Student: What is the target?

Tutor: An NlpC/P60 domain-containing protein from Micrococcaceae, possibly just one domain of it. The binder is a nanobody.

Student: Here is the target sequence: MLAAAYGQLGMTQDCTVLVERALGAAGKPVGDLGPRQFLNHGTVVGDPQPGDMVVQSGHVGIYAGNGQVISSGMNGANQTVVHPLSWLTATGGVTFVRA

And the starting nanobody: QVQLQESGGGLVMTGGSLRLSCAVSGRTDSILLLAWFRQAPGKEREFVSGMYPDTGETYSADSVKDRFTISRDKTKNTVYLQMNSLKPEDTAVYYCAAVLRLSPSPTPGVSENVYWGQGTQVTVSS

Modelled complex:
């Protein structure tokens, strides 16, 4: 999960594509999913670990540890970046899902 | 702005070792992550190993985690990749990268926070 997410840094893509590719690299290929559908592709956890999915109703990313998230679709140009988790929690609650 | 310059690549036999270096200059106080990536001919760029300078925590791809070690000399602003037990499939151009810290508040129009070096060739022969 996490190595595949880092490998996508700088790619221009939607937030779901990042996580779909990461799941595929972990041997769990999925189709074209909306952000909320990732809740069904793992176990909800209270304390995130690097590589866990960070799921919101309109966004999904990969937790990188140290309060950081790897996301696509965050900066208007859909570039894949590492950003603070606070960017997501500022817009609403997040759910951590371990694939 | 950050500049990165890789060195230490070359030709090495299967089972051999090589140490890559990356000189980092510029605004190094803004760096969140220092990492090595590689790209073999005809393949997508892939993550190899990275570290968070603030905590010293490291993370490596499963394919290399028992053979490659990332480290840093803070006094020299240099990042290293120690590569042991090299295999032909490790043949690639190796890139050093720096990820800059973004603001805790979202900033519309932020363009780039990843800086890349020019790359150094590693060739592992059988």
């Amino acid at each position: 999960m996490l190595a595949a997410a880092y490998g996508q840094l700088g790619m221009t893509q939607d937030c779901t594509v990042l996580v779909e590719r990461a799941l595929g690299a972990a041997g769990k290929p999925v189709g074209d999913l909306g952000p909320r559908q990732f809740l069904n592709h793992g176990t909800v956890v209270g304390d995130p670990q690097p590589g866990d999915m960070v799921v919101q109703s309109g966004h999904v990313g990969i937790y990188a540890g140290n309060g950081q998230v790897i996301s696509s679709g965050m900066n208007g140009a859909n570039q894949t970046v590492v950003h603070p988790l606070s960017w997501l929690t500022a817009t609403g609650g997040v759910t951590f899902v371990r694939a | 702005q950050v500049q990165l310059q890789e060195s230490g690549g070359g030709l090495v036999m299967t089972g051999g070792s090589l140490r890559l270096s990356c000189a980092v200059s510029g605004r190094t106080d803004s760096i969140l992550l220092l990492a090595w990536f590689r790209q073999a001919p005809g393949k997508e760029r892939e993550f190899v190993s990275g570290m968070y300078p603030d905590t010293g925590e490291t993370y490596s791809a499963d394919s290399v985690k028992d053979r490659f070690t990332i480290s840093r000399d803070k006094t020299k602003n240099t990042v290293y990749l120690q590569m042991n037990s090299l295999k032909p499939e490790d043949t690639a151009v190796y890139y050093c990268a720096a990820v800059l810290r973004l603001s805790p508040s979202p900033t519309p129009g932020v363009s780039e926070n990843v800086y890349w070096g020019q790359g150094t060739q590693v060739t592992v022969s059988s």

Where do they meet?

Tutor: The target's site includes helical residues L2, A3, Y6 and W87, strand residues A64, Q68 and V81 to H83, and loop residues L9 and N66. Numbering runs sequentially along each chain, without an antibody scheme. Every structure and binding outcome here is computed, not measured. Each design is built on the best so far, the working design, and compared with it.

Student: Does S105→G, in the nanobody's CDR3, impair binding?

Tutor: Yes, predicted binding is severely impaired. S105 only grazes the target's W87, yet with glycine the model cannot place the binder reliably. So faint a contact does not explain the loss; glycine may make the loop too flexible.

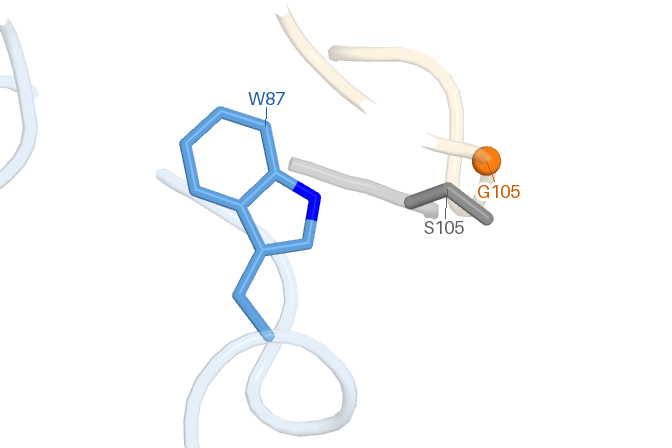
S105→G near the target's W87, with the old side chain gray, the new one orange and target residues blue. Here and below, any dashes link polar atoms that lie close in one sampled model; some don't hold up in repeat predictions, and the text doesn't count them.

Student: Does N113→Q, also in CDR3, weaken or strengthen the grip?

Tutor: It strengthens the predicted grip. N113 hydrogen-bonds to the backbone of the target's V82. Glutamine keeps that bond and also rests against V81 and V82, probably because its extra methylene reaches the valines. This becomes the working design.

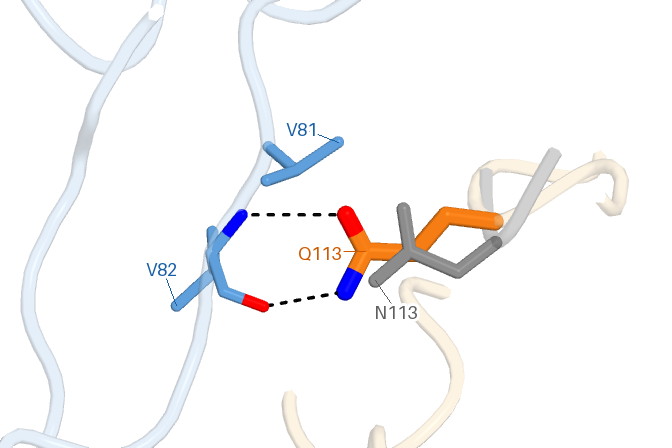
N113→Q beside the target's V81 and V82.

Student: Is the L33→N version, changed in CDR1, a better binder than the working design?

Tutor: No, it is predicted to be far poorer. L33 lies against the target's Y6, and asparagine leaves no dependable pose. A polar amide is probably a poor replacement for a hydrocarbon covering an aromatic ring.

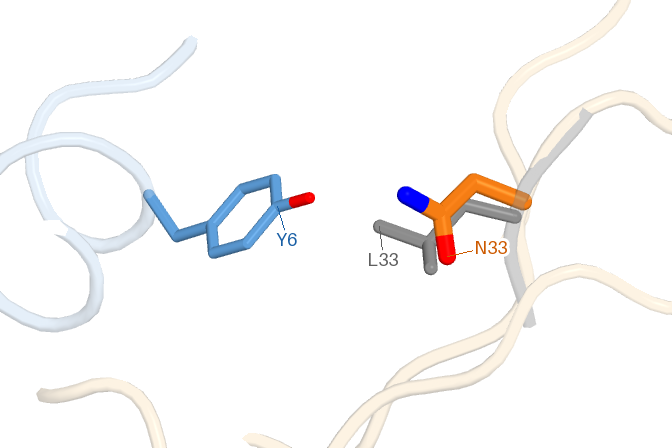
L33→N, laid onto the earlier design's pose, with the target's Y6.

Student: How would Y59→F in CDR2, with T107→I in CDR3, change the interaction?

Tutor: It would weaken it greatly, by prediction. Y59 covers the target's L2, A3 and Y6 and hydrogen-bonds to the A3 backbone, while T107 brushes W87. Phenylalanine lacks the hydroxyl, but with the new pose uncertain and both positions changed, neither substitution can be singled out.

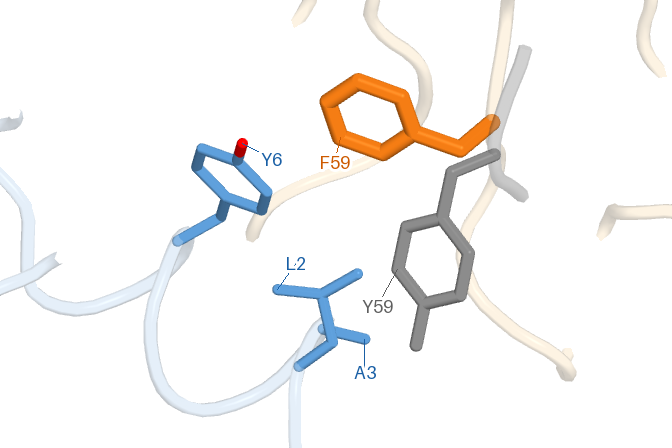
Y59→F with the target's L2, A3 and Y6.

Student: Do L102→R and S103→N together in CDR3 impair binding?

Tutor: Yes, modelled binding falls sharply. L102 nestles against the target's V81 and W87, and the S103 backbone hydrogen-bonds to W87. The variant has no trustworthy pose. Putting a charge against that hydrophobic patch is a plausible cause, though asparagine could contribute.

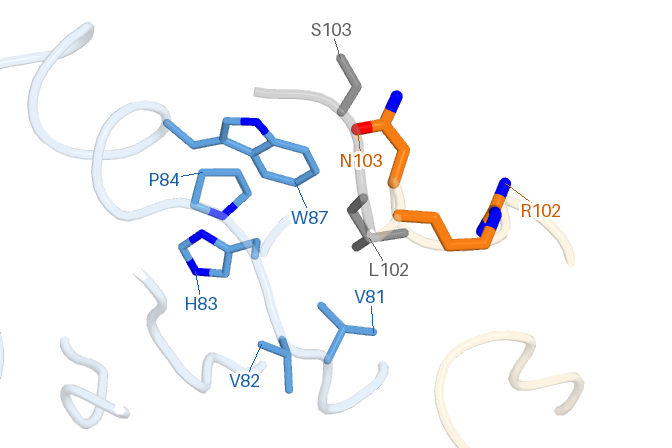
L102→R and S103→N near the target's V81, H83 and W87.

Student: Do L32→I in CDR1, S103→A and P104→T in CDR3 weaken or strengthen the grip?

Tutor: Neither; the predicted grip is essentially unchanged. Isoleucine keeps the leucine's contact with the target's V82 but loses Q68. The backbone hydrogen bonds from binder positions 103 and 104 to W87 and S86 disappear, as does the binder's E57 bond to N66. Those bonds seem dispensable here, but the working design stays.

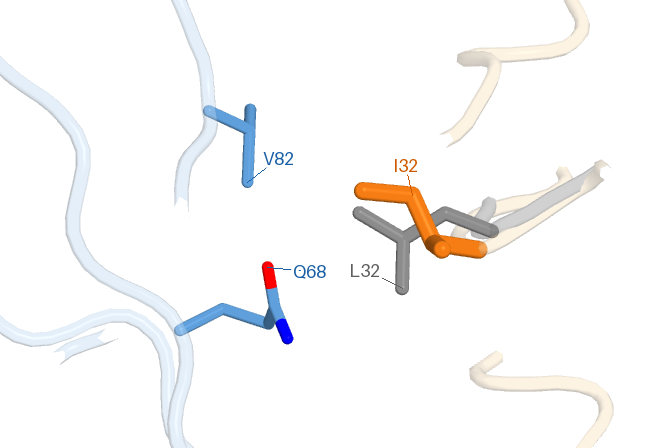
L32→I with the target's Q68 and V82.

Student: Is the version with L32→D, L102→R and, further along CDR3, V110→T a better binder?

Tutor: No, it is expected to be much poorer. L32 contacts the target's Q68 and V82, L102 contacts V81 and W87, and V110 skims N75 and Q79. No convincing complex remains. Charging both leucine positions probably costs hydrophobic contact, although their separate effects are unknown.

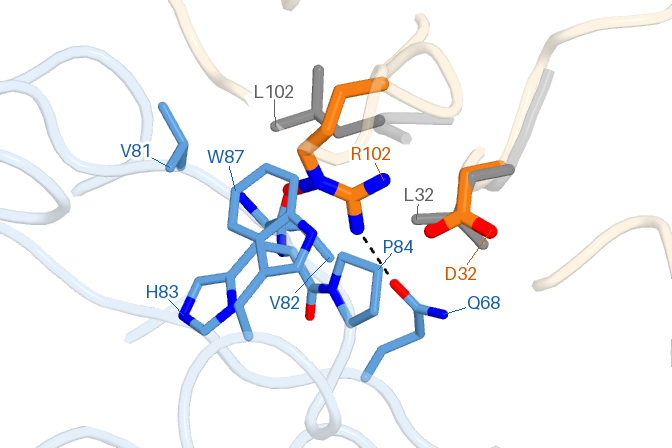
L32→D and L102→R near the target's Q68, V81, V82 and W87.

Student: How would V99→A in CDR3, with Q113→P, change the interaction?

Tutor: The prediction is a far weaker interaction, with no settled pose. Both original residues touch the target's V82. Alanine offers less surface, while proline removes the amide side chain and constrains the backbone, so either could undermine the hold on that strand.

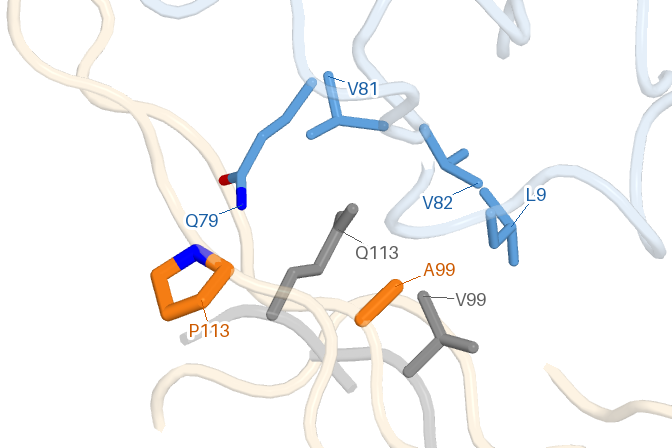
V99→A and Q113→P near the target's L9, V81 and V82.

Student: Does Y52→F in CDR2, with Q113→Y, impair binding?

Tutor: Yes, heavily, according to the model, which finds no reliable placement. Y52 hydrogen-bonds to the target's Y6 and the A64 backbone, and phenylalanine's side chain cannot. Meanwhile a bulky ring replaces the glutamine fitted against V81 and V82. This design does not separate those effects.

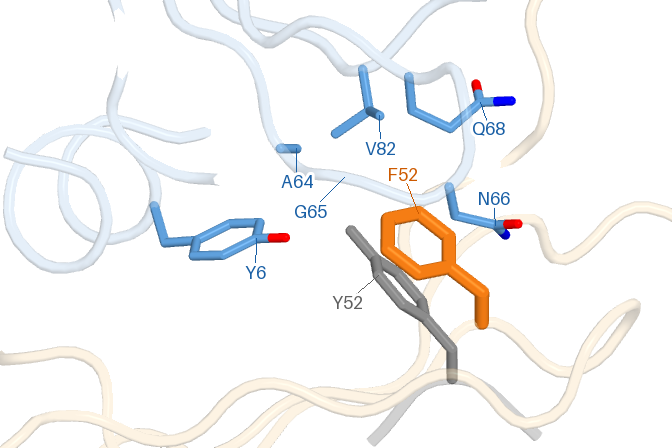
Y52→F with the target's Y6, A64, N66 and Q68.

Student: Does S103→T alone weaken or strengthen the grip?

Tutor: Neither; the computed grip is about the same. The backbone hydrogen bond to the target's W87 gives way to a glancing contact, again suggesting that this bond contributes little. The serine stays.

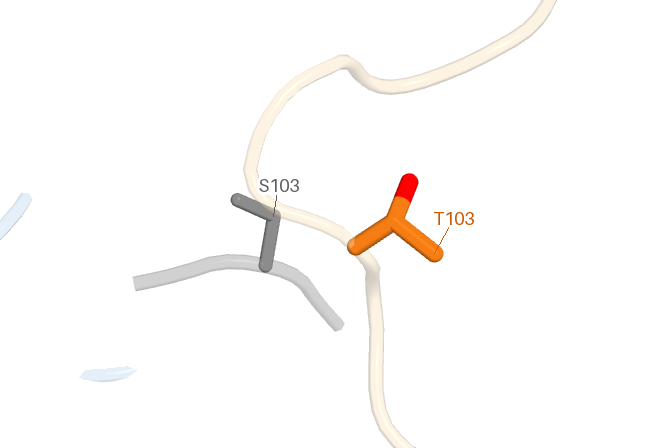
S103→T, with no target residue close enough to be drawn.

Student: Is the P104→Y version a better binder than the working design?

Tutor: No, they are predicted to be on par. The backbone bond to the target's S86 goes, tyrosine only skims W87, and the binder's P106 comes away from W87. The larger ring apparently finds little to hold, and it is not kept.

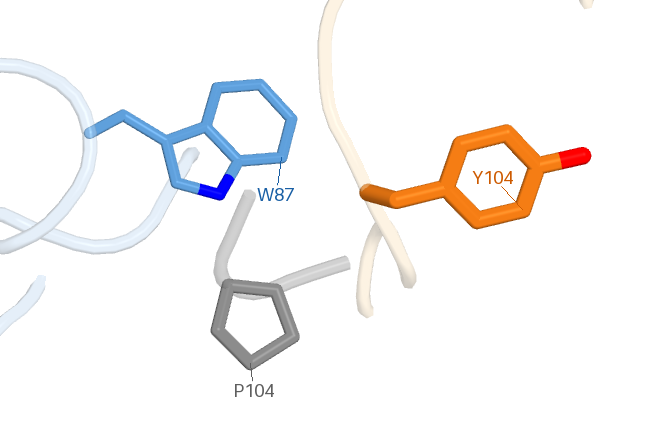
P104→Y near the target's W87, with the old binder laid onto the new pose.

Student: How would Y59→W with S103→D change the interaction?

Tutor: It would weaken it drastically in the prediction, leaving the pose unresolved. Tryptophan may be too large for the place Y59 occupies against the target's L2, A3 and Y6. Aspartate also brings a charge near W87, so the cause is ambiguous.

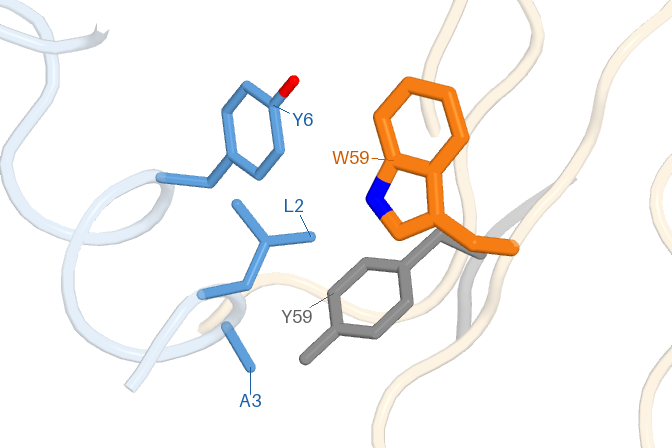
Y59→W with the target's L2, A3 and Y6.

Student: Does Y59→I with V99→I impair binding?

Tutor: No, it improves predicted binding. I59 keeps the target's L2 and Y6 but gives up A3 and its hydrogen bond. Position 99 shifts from the target's V82 to L9. The binder's E57 loses its bond to N66, and Q113 loses contact with V81. A better hydrophobic fit may outweigh those losses, though neither isoleucine can take sole credit. Both join Q113 in the working design.

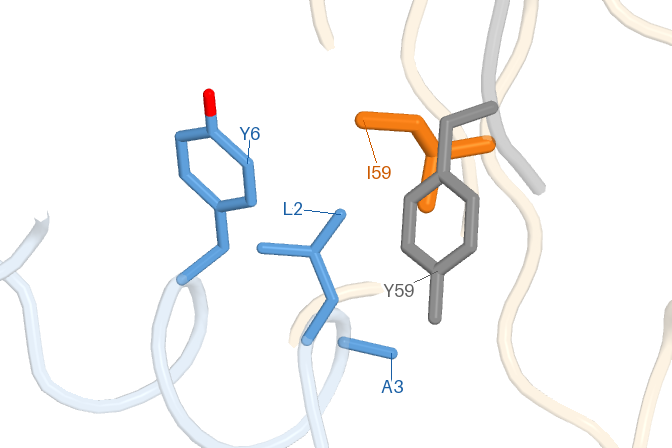
Y59→I with the target's L2, A3 and Y6.

Student: Do I99→M, P104→H and S105→Y weaken or strengthen the grip?

Tutor: They greatly weaken the modelled grip. I99 sits against the target's L9, the P104 backbone bonds to S86, and S105 grazes W87. Without a credible new pose, the contacts cannot tell us whether the flexible methionine or the altered loop is responsible.

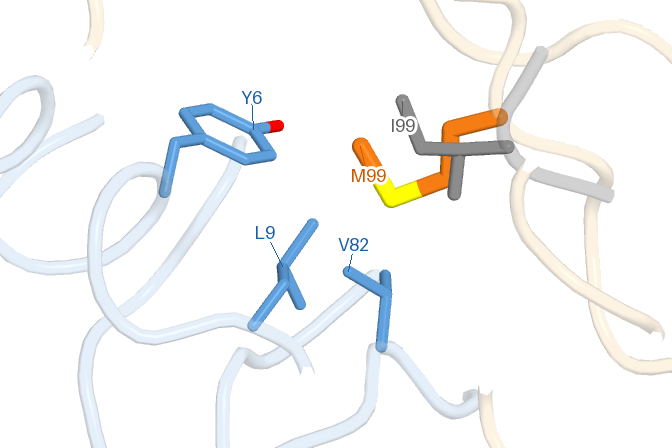
I99→M with the target's Y6, L9 and V82.

Student: Is the version with Y52→F and V110→I a better binder?

Tutor: No, it is poorer in the prediction. Position 52 loses its hydrogen bonds to the target's Y6 and A64, and the ring now hardly meets Y6 or N66. I110 reaches N75 and V81, where valine had no consistent contact. That gain may not make up for the lost bonds in this setting.

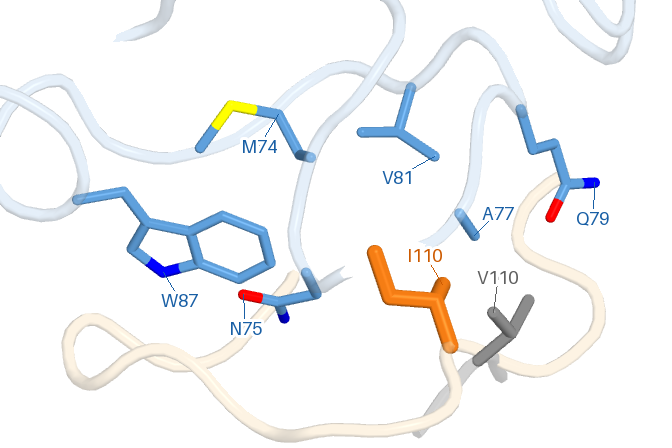
V110→I near the target's N75, Q79 and V81.

Student: How would L32→F change the interaction?

Tutor: It would weaken it, the model suggests. Phenylalanine keeps the target's Q68 and V82 and adds A64. Elsewhere, the binder's I99 gains V82 while its V114 loses L9. The ring may nudge the binder out of its preferred position; touching more residues need not mean fitting better.

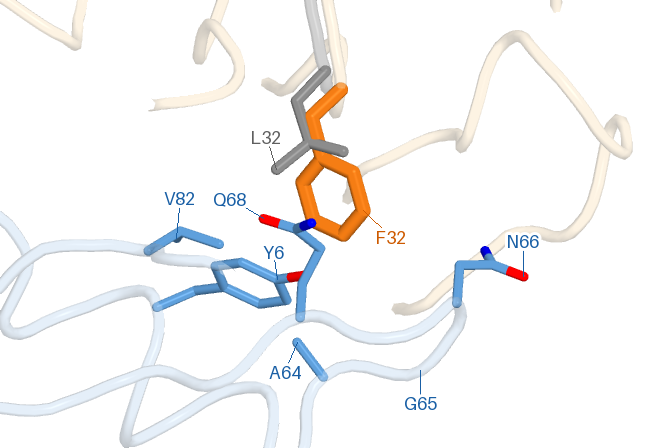
L32→F with the target's A64, Q68 and V82.

Student: Do Y52→F, P53→V and I59→Y, all in CDR2, impair binding?

Tutor: No, predicted binding improves. F52 exchanges the hydrogen bonds to the target's Y6 and A64 for a seat against A64, G65, N66 and Q68. The binder's D54 and T55 gain hydrogen bonds to N66. The restored Y59 meets the target's L2, A3 and P50, where isoleucine met L2 and Y6. Binder residues 103, 104 and 106 lose their holds on S86 and W87.

Position 53 makes no lasting contact before or after, but removing proline may let the loop reshape. That could explain why F52 sits well here and not earlier, though the effects are not isolated. All three enter the working design.

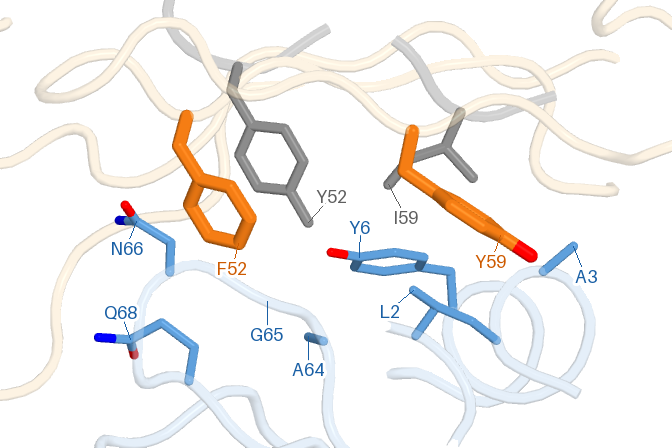
Y52→F and I59→Y with the target's L2, A3, Y6, A64, G65, N66 and Q68.

Student: Do L32→I, I99→T and, in CDR3, G109→S weaken or strengthen the grip?

Tutor: They weaken the predicted grip considerably. Positions 32 and 99 both keep the target's V82 but lose Q68 and L9, respectively. S109 brushes N75, where glycine had no regular contact. Since L32→I appeared earlier in a neutral combination, suspicion falls more on the polar threonine or the lost glycine flexibility.

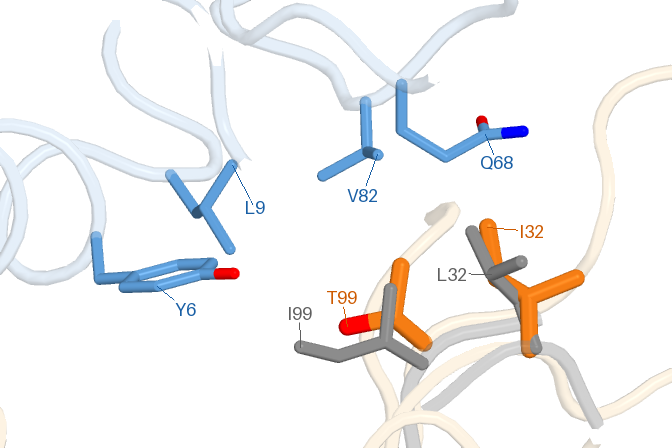
L32→I and I99→T with the target's Y6, L9, Q68 and V82.

Student: Is the version with D29→S in CDR1 and V110→I a better binder?

Tutor: No, the predictions put them level. Position 29 has no stable target contact either way. V110 rests on the target's Q79, whereas isoleucine only brushes N75 and Q79, so its added bulk seems to buy nothing. Neither is kept.

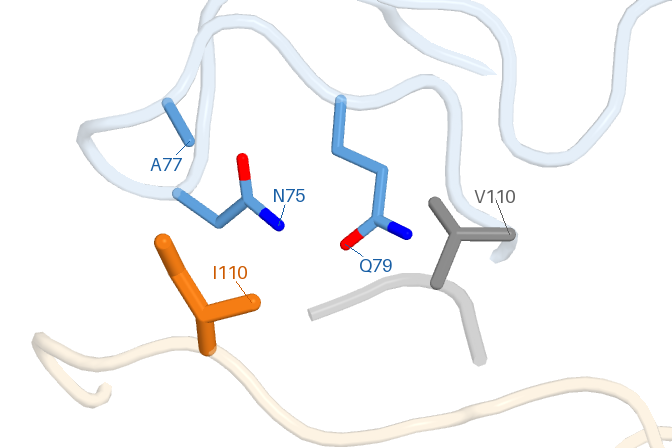
V110→I near the target's N75, A77 and Q79, with the old binder laid onto the new pose.

Student: Which design is best overall?

Tutor: The one carrying Y52→F, P53→V, V99→I and N113→Q, with position 59 back to tyrosine. It is predicted to bind far better than the start, with a confidently modelled interface.

Its sequence is: QVQLQESGGGLVMTGGSLRLSCAVSGRTDSILLLAWFRQAPGKEREFVSGMFVDTGETYSADSVKDRFTISRDKTKNTVYLQMNSLKPEDTAVYYCAAILRLSPSPTPGVSEQVYWGQGTQVTVSS

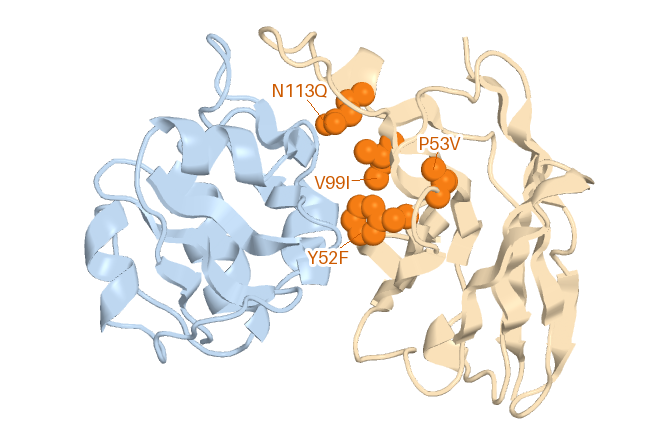
The final complex, with the target pale blue, the binder pale orange and side chains that differ from the start as orange spheres.

Student: What does this target want from a binder?

Tutor: The predictions favor hydrophobic cover with a few well-placed hydrogen bonds. The target's Y6 is covered by the binder's L33 and framework residues F37 and F47, with Y59 nearby on L2 and A3; isoleucine can also serve at 59. The target's L9, V81, V82 and W87 suit aliphatic side chains, supplied by the binder's L32, I99, L102 and V114. Glutamine at 113 both contacts the valines and bonds to the strand's backbone. Around the target's N66, the favored arrangement is F52, accompanied by V53, with polar D54, T55 and E57 supplying hydrogen bonds.

Binder positions 103 and 104 tolerate some change. The predictions argue against asparagine at 33, phenylalanine at 32 and glycine at 105. Less certainly, because the evidence comes from combinations, they favor avoiding charges at 32 and 102, smaller or polar residues at 99, and proline or a bulky ring at 113.